# Editing a minibinder against a LytTr domain protein

Our target is a LytTr DNA-binding domain-containing protein from Spirosomataceae, possibly just one domain of it: MKTKPKIIDSVKPELLNQLEAVSNYTYLTYTDGSRQLSSYSLKVFAEIFTPKDFIRINRSLLVNRSFVKKYIKAGGKEYLQLKNDQTFIIPRRKTESLKLDFPSIFNN

Our starting design is a helical minibinder of 76 residues: GLKEIKKAIAKILKEARRVLKKKGKKAAIKYYGKLQYKLAKAMHKAKKKGEKLPSPEEIDEVLFEGFEIFEEILNQ

In silico complex, binder last:
């Protein structure tokens, strides 16, 4: 049976803004701006966190829905803007599934 | 190996303490995160060169211990 990352037991998920893949590691960003490295892959974290609370934008990025500022549609492309003003293109193949899973984000 | 990762974390914590003292809590938080990112890159490079790294469980333990120490520094 695989052990889970130790950080999961000490930090509530609502305090995490985003998780980013760095090679086989995960770089966690908290609501207070602090960041922490985990030796576990983003896939491990994605399996721990329920999809209702975290959005898998792409292979490298998992974002707390509460950290999303707004959805932007411009020039035939679709984006998510985070509360730190970072903006990420939504892959075309992901757009419809994300709209189904997180309708409140996409309804303005 | 693990000894080298522990040394890197100890250096990161030492520098974070210095930044906290001179520039405050917000700067220390930013600096600690920046050095964690550099550590991830260094471990990736070592792995690509064929170096044997400790298991994810071993690395997780020392990274978590470092995180606990950093949190104590910030909240004491």
């Amino acid at each position: 049976m695989k052990t889970k990352p130790k950080i999961i037991d000490s930090v509530k998920p609502e305090l995490l803004n985003q998780l980013e893949a760095v090679s086989n590691y995960t770089y966690l960003t908290y609501t207070d701006g602090s960041r922490q490295l985990s030796s576990y892959s983003l896939k491990v974290f994605a399996e721990i966190f329920t999809p209702k609370d975290f959005i898998r934008i792409n292979r490298s990025l998992l974002v707390n829905r509460s950290f999303v500022k707004k959805y932007i549609k411009a020039g035939g492309k679709e984006y998510l803007q985070l509360k730190n003003d970072q903006t990420f293109i939504i892959p075309r193949r992901k757009t419809e599934s994300l709209k189904l899973d997180f309708p409140s984000i996409f309804n303005n | 190996g693990l000894k080298e990762i522990k040394k890197a974390i100890a250096k990161i914590l030492k520098e974070a303490r210095r930044v906290l003292k001179k520039k405050g809590k917000k700067a220390a938080i930013k600096y600690y995160g920046k050095l964690q990112y550099k550590l991830a890159k260094a471990m990736h490079k070592a792995k690509k060169k064929g170096e044997k790294l400790p298991s994810p469980e071993e690395i997780d333990e020392v990274l978590f211990e470092g995180f606990e120490i950093f949190e104590e520094i910030l909240n004491q």

Let's begin with the site. The binder's second helix lies across the target's strands, meeting V22, Y25, Y27 and L37. Its third helix follows the target from Q36 to Y40 and reaches K6 and I7 in a target helix.

The structures and binding outcomes we discuss are all computed, and none is measured. Each round makes an edit to the parent sequence, meaning the best design so far, and is judged against it.

## Round 1: F64I

The binder's F64, on helix 3, rests against target K6, I7 and S10. With isoleucine there, the design comes out ahead in the prediction, and F64I enters the parent sequence.

I64 keeps target K6 and I7 but lets go of S10. Elsewhere, some hydrogen bonds disappear, while binder A40 and P56 gain contact with target Y25 and Y40, respectively. The smaller side chain may let the helices settle more comfortably.

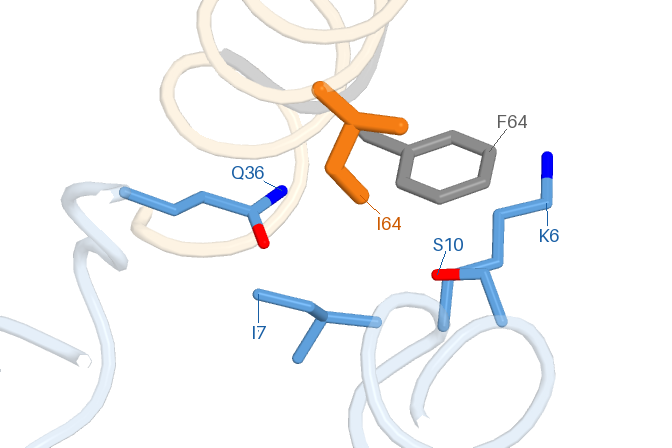
F64I, with the old side chain gray, the new one orange, and target K6, I7, S10 and Q36 blue. Throughout, dashed lines are the polar contacts of just the one model drawn; the text goes by what most predictions agree on, which may be fewer bonds.

## Round 2: M43I

On helix 2, binder M43 leans on target Y25. We substitute isoleucine, and the result is inferior by the score, so methionine stays.

I43 still meets that tyrosine, but binder Q36 loses target L37. Branching near the backbone may fit here less well than a flexible chain.

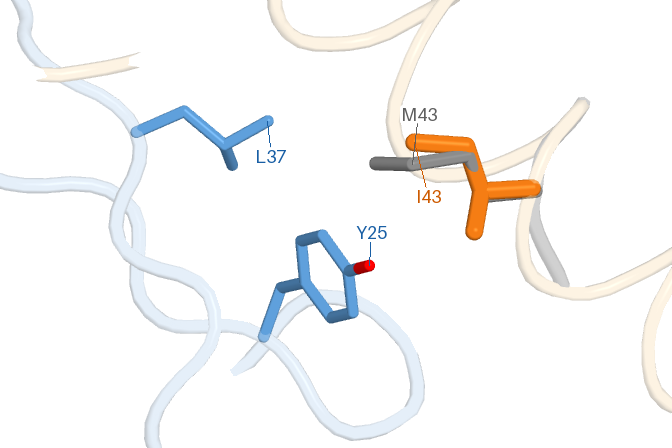
M43I beside target Y25 and L37.

## Round 3: K47D

Now we reverse a charge on helix 2, where binder K47 just grazes target N24. The prediction is essentially unchanged, and we keep lysine.

Aspartate is equally marginal beside N24, which suggests that charge matters little at this edge.

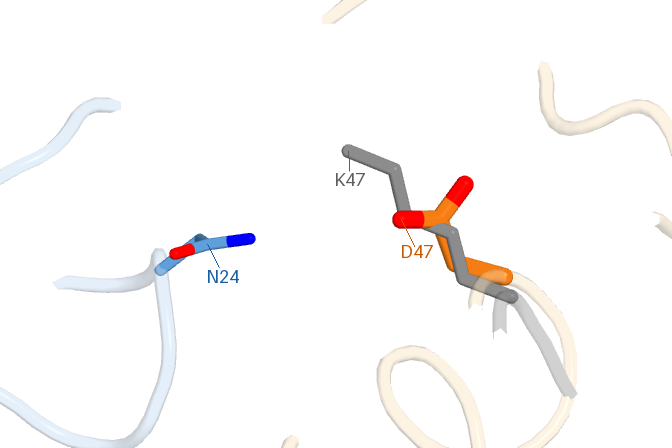
K47D beside target N24.

## Round 4: P56Y

Binder P56, on helix 3, touches target Y40 and hydrogen-bonds through its backbone to target S39. Tyrosine comes out about level, so proline remains.

Y56 preserves both interactions. That seems reasonable, since a backbone bond need not depend on the side chain.

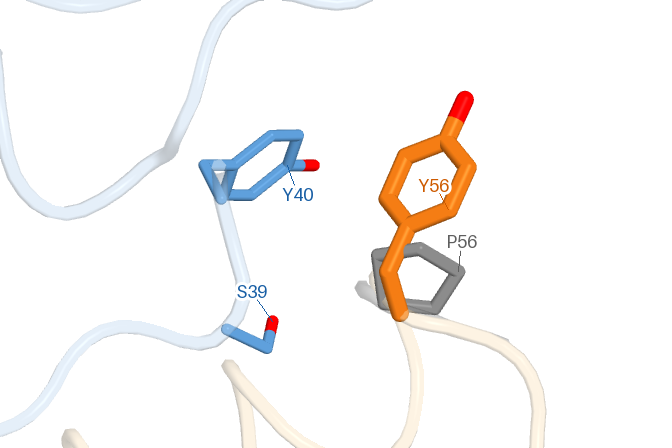
P56Y with target S39 and Y40.

## Round 5: L63I

Further along helix 3, L63 nestles against target L37 and S38. Its isomer, isoleucine, is far inferior by the score and is dropped.

I63 retains only L37, and binder F67 loses target Y30 and S34. Moving the branch toward the backbone probably disturbs how this stretch of helix sits.

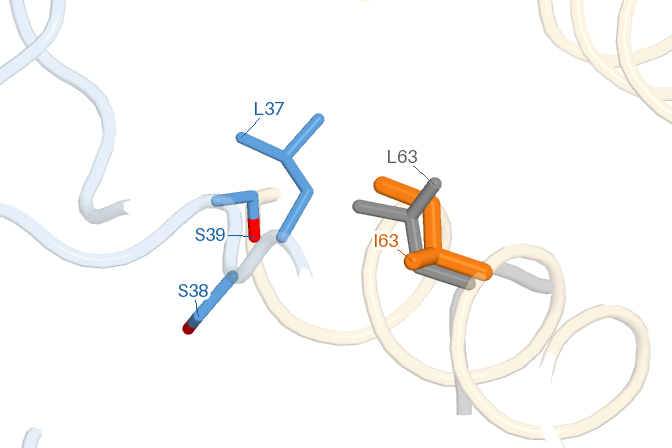
L63I with target L37, S38 and S39.

## Round 6: E57D

Binder E57, also on helix 3, hydrogen-bonds to target Y40. Shortening it to aspartate makes little difference by the score, and the parent sequence stands.

D57 still reaches Y40, although binder P56 loses its backbone bond to target S39. Either acid appears to serve.

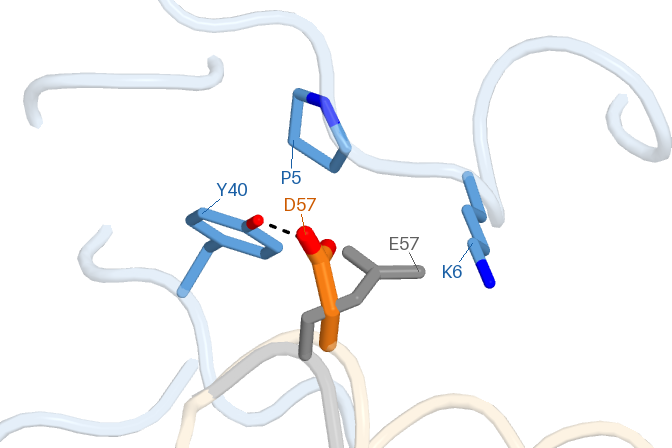
E57D with target P5, K6 and Y40.

## Round 7: M43R

We return to binder M43, against target Y25, and try arginine. This design falls far behind in the prediction and is set aside.

The binder cannot be placed reliably, so we have no new contacts to read. Perhaps a long, charged side chain is hard to accommodate where nonpolar methionine sits.

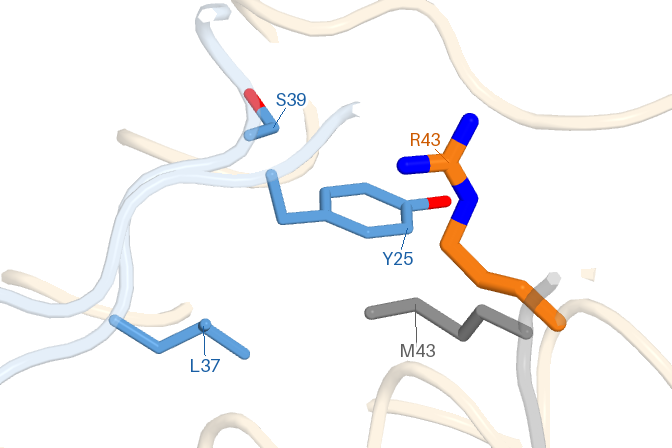
M43R laid onto the parent's pose, with target Y25, L37 and S39.

## Round 8: I29R

Binder I29, on helix 2, contacts target G33 and S34. Arginine here is superior by the score, so we carry I29R forward alongside F64I.

R29 forms a salt bridge with target D32 and a hydrogen bond to S34, while lying against both. This polar, acidic patch probably suits a positive hydrogen-bond donor better than a hydrocarbon.

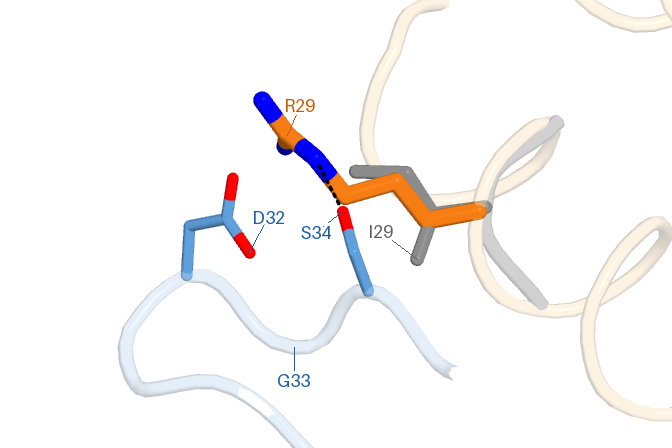
I29R with target D32, G33 and S34.

## Round 9: D60G

On helix 3, D60 hydrogen-bonds with target S38 and S39 and touches Y40. Glycine removes the side chain, and the design comes out far behind in the prediction. We keep aspartate.

G60 loses those interactions and only brushes target Y25 and L37, while binder R29 loses its salt bridge. The binder seems to shift without this anchor, and glycine may also loosen the helix.

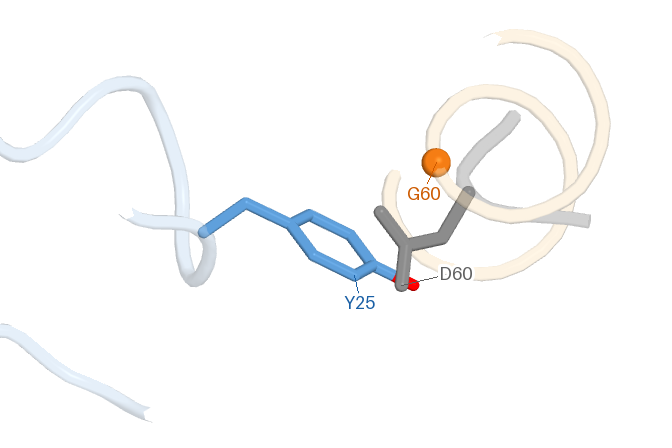
D60G, with the parent binder laid onto the new pose, and target Y25.

## Round 10: L74Y

Near the end of helix 3, L74 makes glancing contact with target S34. Tyrosine proves inferior by the score and is not kept.

Y74 finds no lasting partner, and binder R29 trades its hydrogen bond to target S34 for one to the backbone of D32. These small changes do not clearly explain the result.

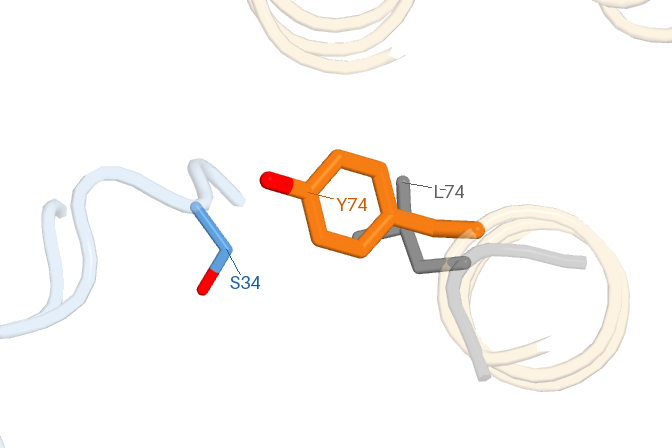
L74Y with target S34.

## Round 11: M43Q

What about glutamine in place of binder M43, against target Y25? It comes out behind in the prediction, and methionine stays again.

Q43 still touches Y25, as binder I59 and L63 now do. Since glutamine is similar in size but polar, the edits here together suggest a preference for a flexible, nonpolar chain.

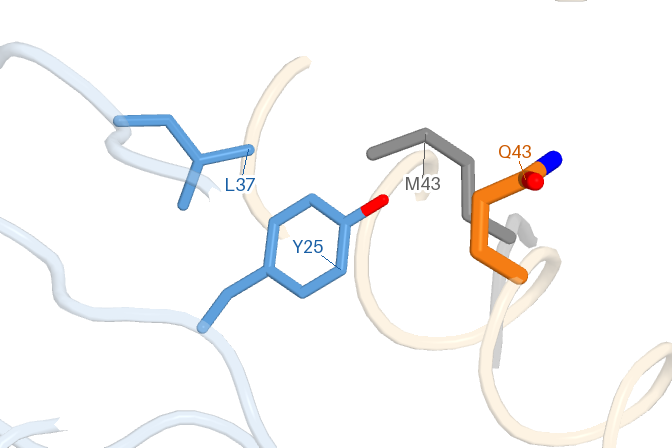
M43Q with target Y25 and L37.

## Round 12: L63V

Next, valine replaces binder L63, which sits on target L37 and S38. By the score it is far inferior, so leucine remains.

No dependable binding arrangement emerges. Valine, like isoleucine, branches next to the backbone, so leucine's shape and reach are probably what this spot needs.

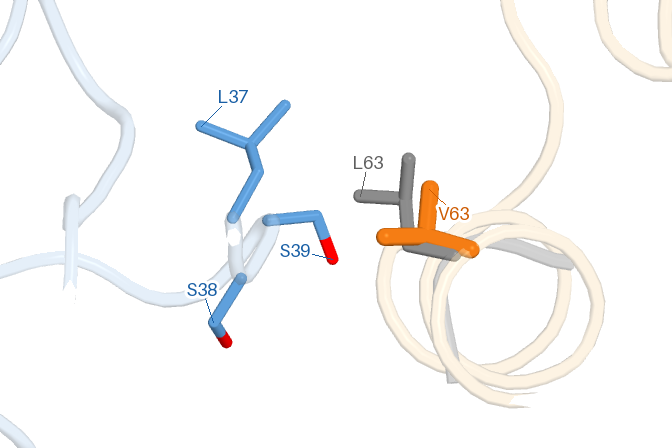
L63V with target L37, S38 and S39.

## Round 13: Y37R

Binder Y37, on helix 2, lies over target V22 and Y27. Arginine roughly ties with it in the prediction, and we retain tyrosine.

R37 keeps both contacts and adds a salt bridge to target E20. The cost of taking charged groups out of water may cancel that gain.

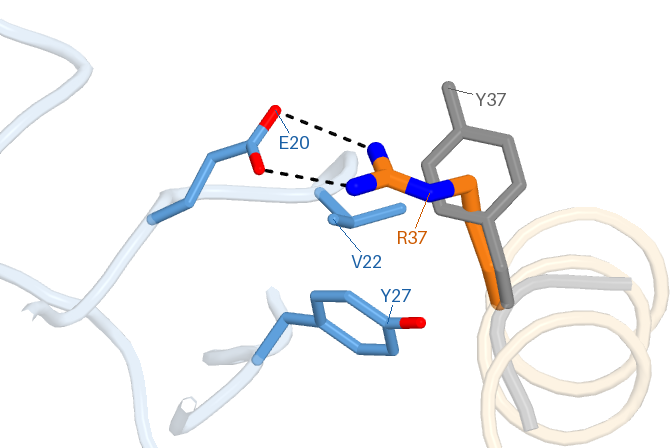
Y37R with target E20, V22 and Y27.

## Round 14: D60E

Binder D60 engages target S38, S39 and Y40, and glutamate lengthens it by one carbon. The edit comes out ahead in the prediction and joins the parent sequence.

E60 keeps those partners and adds a side-chain hydrogen bond to S39. It also touches target I7 and bonds to its backbone. The extra reach likely lets it bridge separate segments of the target.

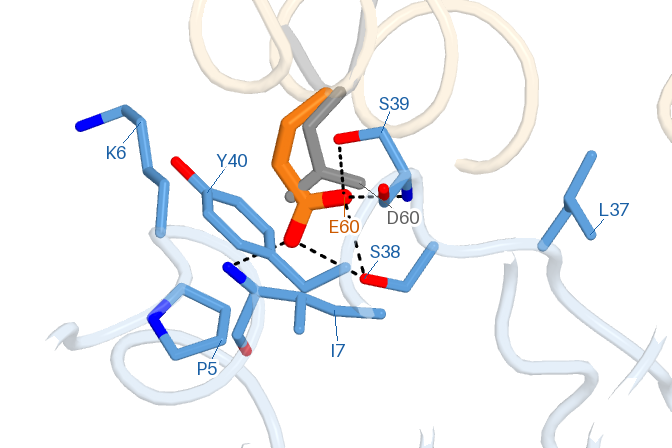
D60E with target P5, K6, I7, L37, S38, S39 and Y40.

## Round 15: V19I

On helix 1, binder V19 has no persistent contact with the target. Isoleucine is about equal by the score and is not adopted.

I19 also stays clear of the interface, which probably explains the tie. Binder E61 gains a salt bridge to target K6, without evident benefit.

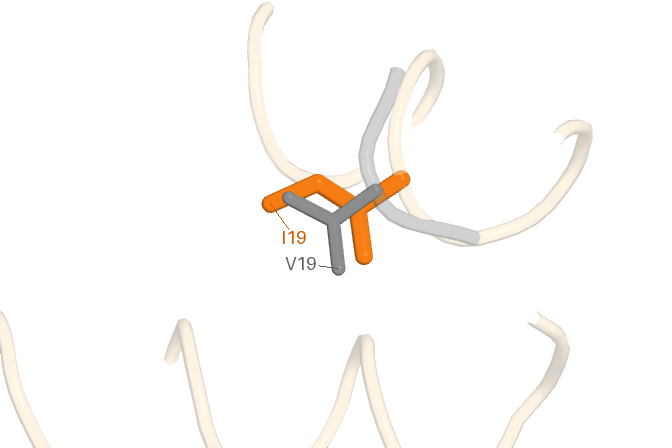
V19I, with no target residue near enough to draw.

## Round 16: K30R

Binder K30, on helix 2, likewise lacks a regular target partner. Swapping in arginine leaves the prediction about where it is, and lysine stays.

R30 finds no partner either, so keeping the same charge here presumably changes little.

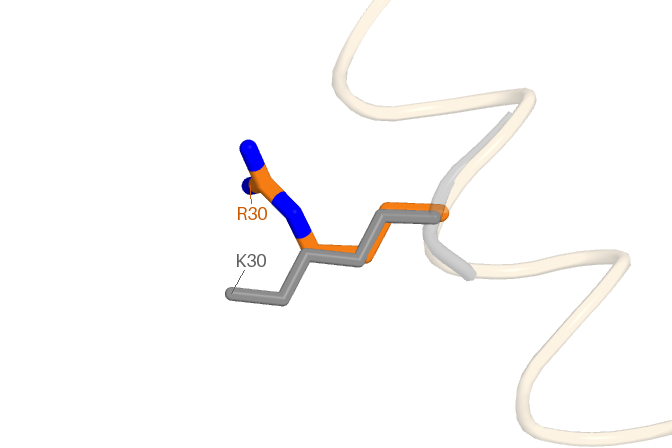
K30R, with no target residue within drawing distance.

## Round 17: E60Y

Binder E60 links target I7 with S38, S39 and Y40. Putting tyrosine there sends the design far behind in the prediction, so we keep glutamate.

The variant's placement is too uncertain to describe contacts. A bulky, neutral ring probably cannot reproduce the carboxylate's hydrogen bonds.

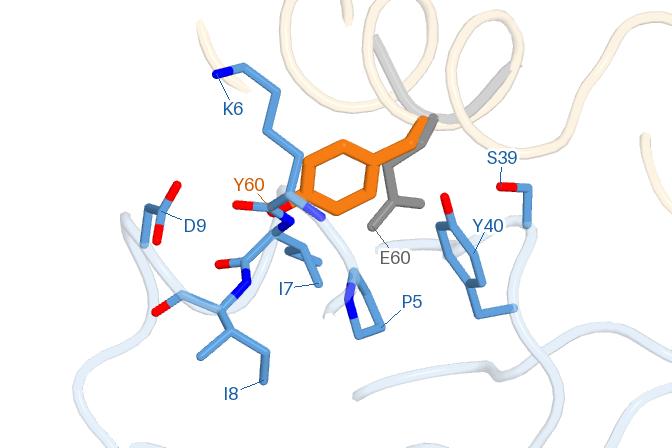
E60Y laid onto the parent's pose, with target P5, K6, I7, I8, D9, S39 and Y40.

## What this target wants

The best design carries F64I, I29R and D60E, and is far superior to the start by the score: GLKEIKKAIAKILKEARRVLKKKGKKAARKYYGKLQYKLAKAMHKAKKKGEKLPSPEEIEEVLIEGFEIFEEILNQ

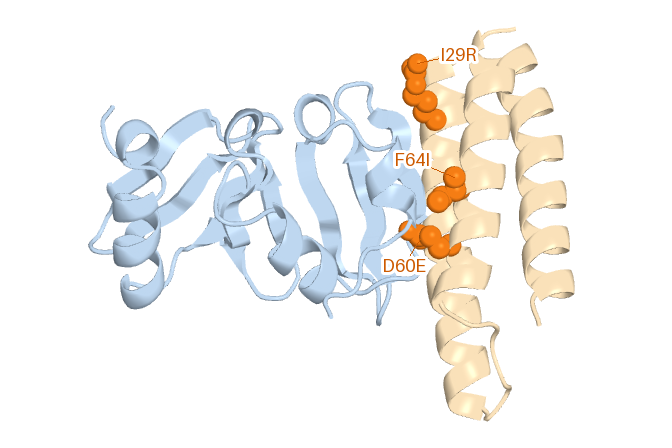
The final complex, with the target pale blue, the binder pale orange and the side chains changed by I29R, D60E and F64I as orange spheres.

This interface is predicted with confidence. On binder helix 3, the predictions favor an acid at position 60, preferably glutamate, bonding to target S38, S39 and the backbone of I7. They favor leucine at 63 against target L37 to S39, and isoleucine over phenylalanine at 64 beside target K6 and I7.

On helix 2, they favor arginine at 29 for target D32 and S34, and methionine at 43 for target Y25. Binder A40, H44, I59 and F67 also line the modelled interface, though no edit tests them. Binder positions 19, 30, 37, 47, 56 and 57 tolerate the substitutions tried.

The predictions steer us away from glycine or tyrosine at binder position 60, isoleucine or valine at 63, tyrosine at 74, and isoleucine, glutamine or especially arginine at 43. What they favor overall is nonpolar side chains shaped to the target's strands, flanked by charged ones long enough to reach its serines and exposed backbone.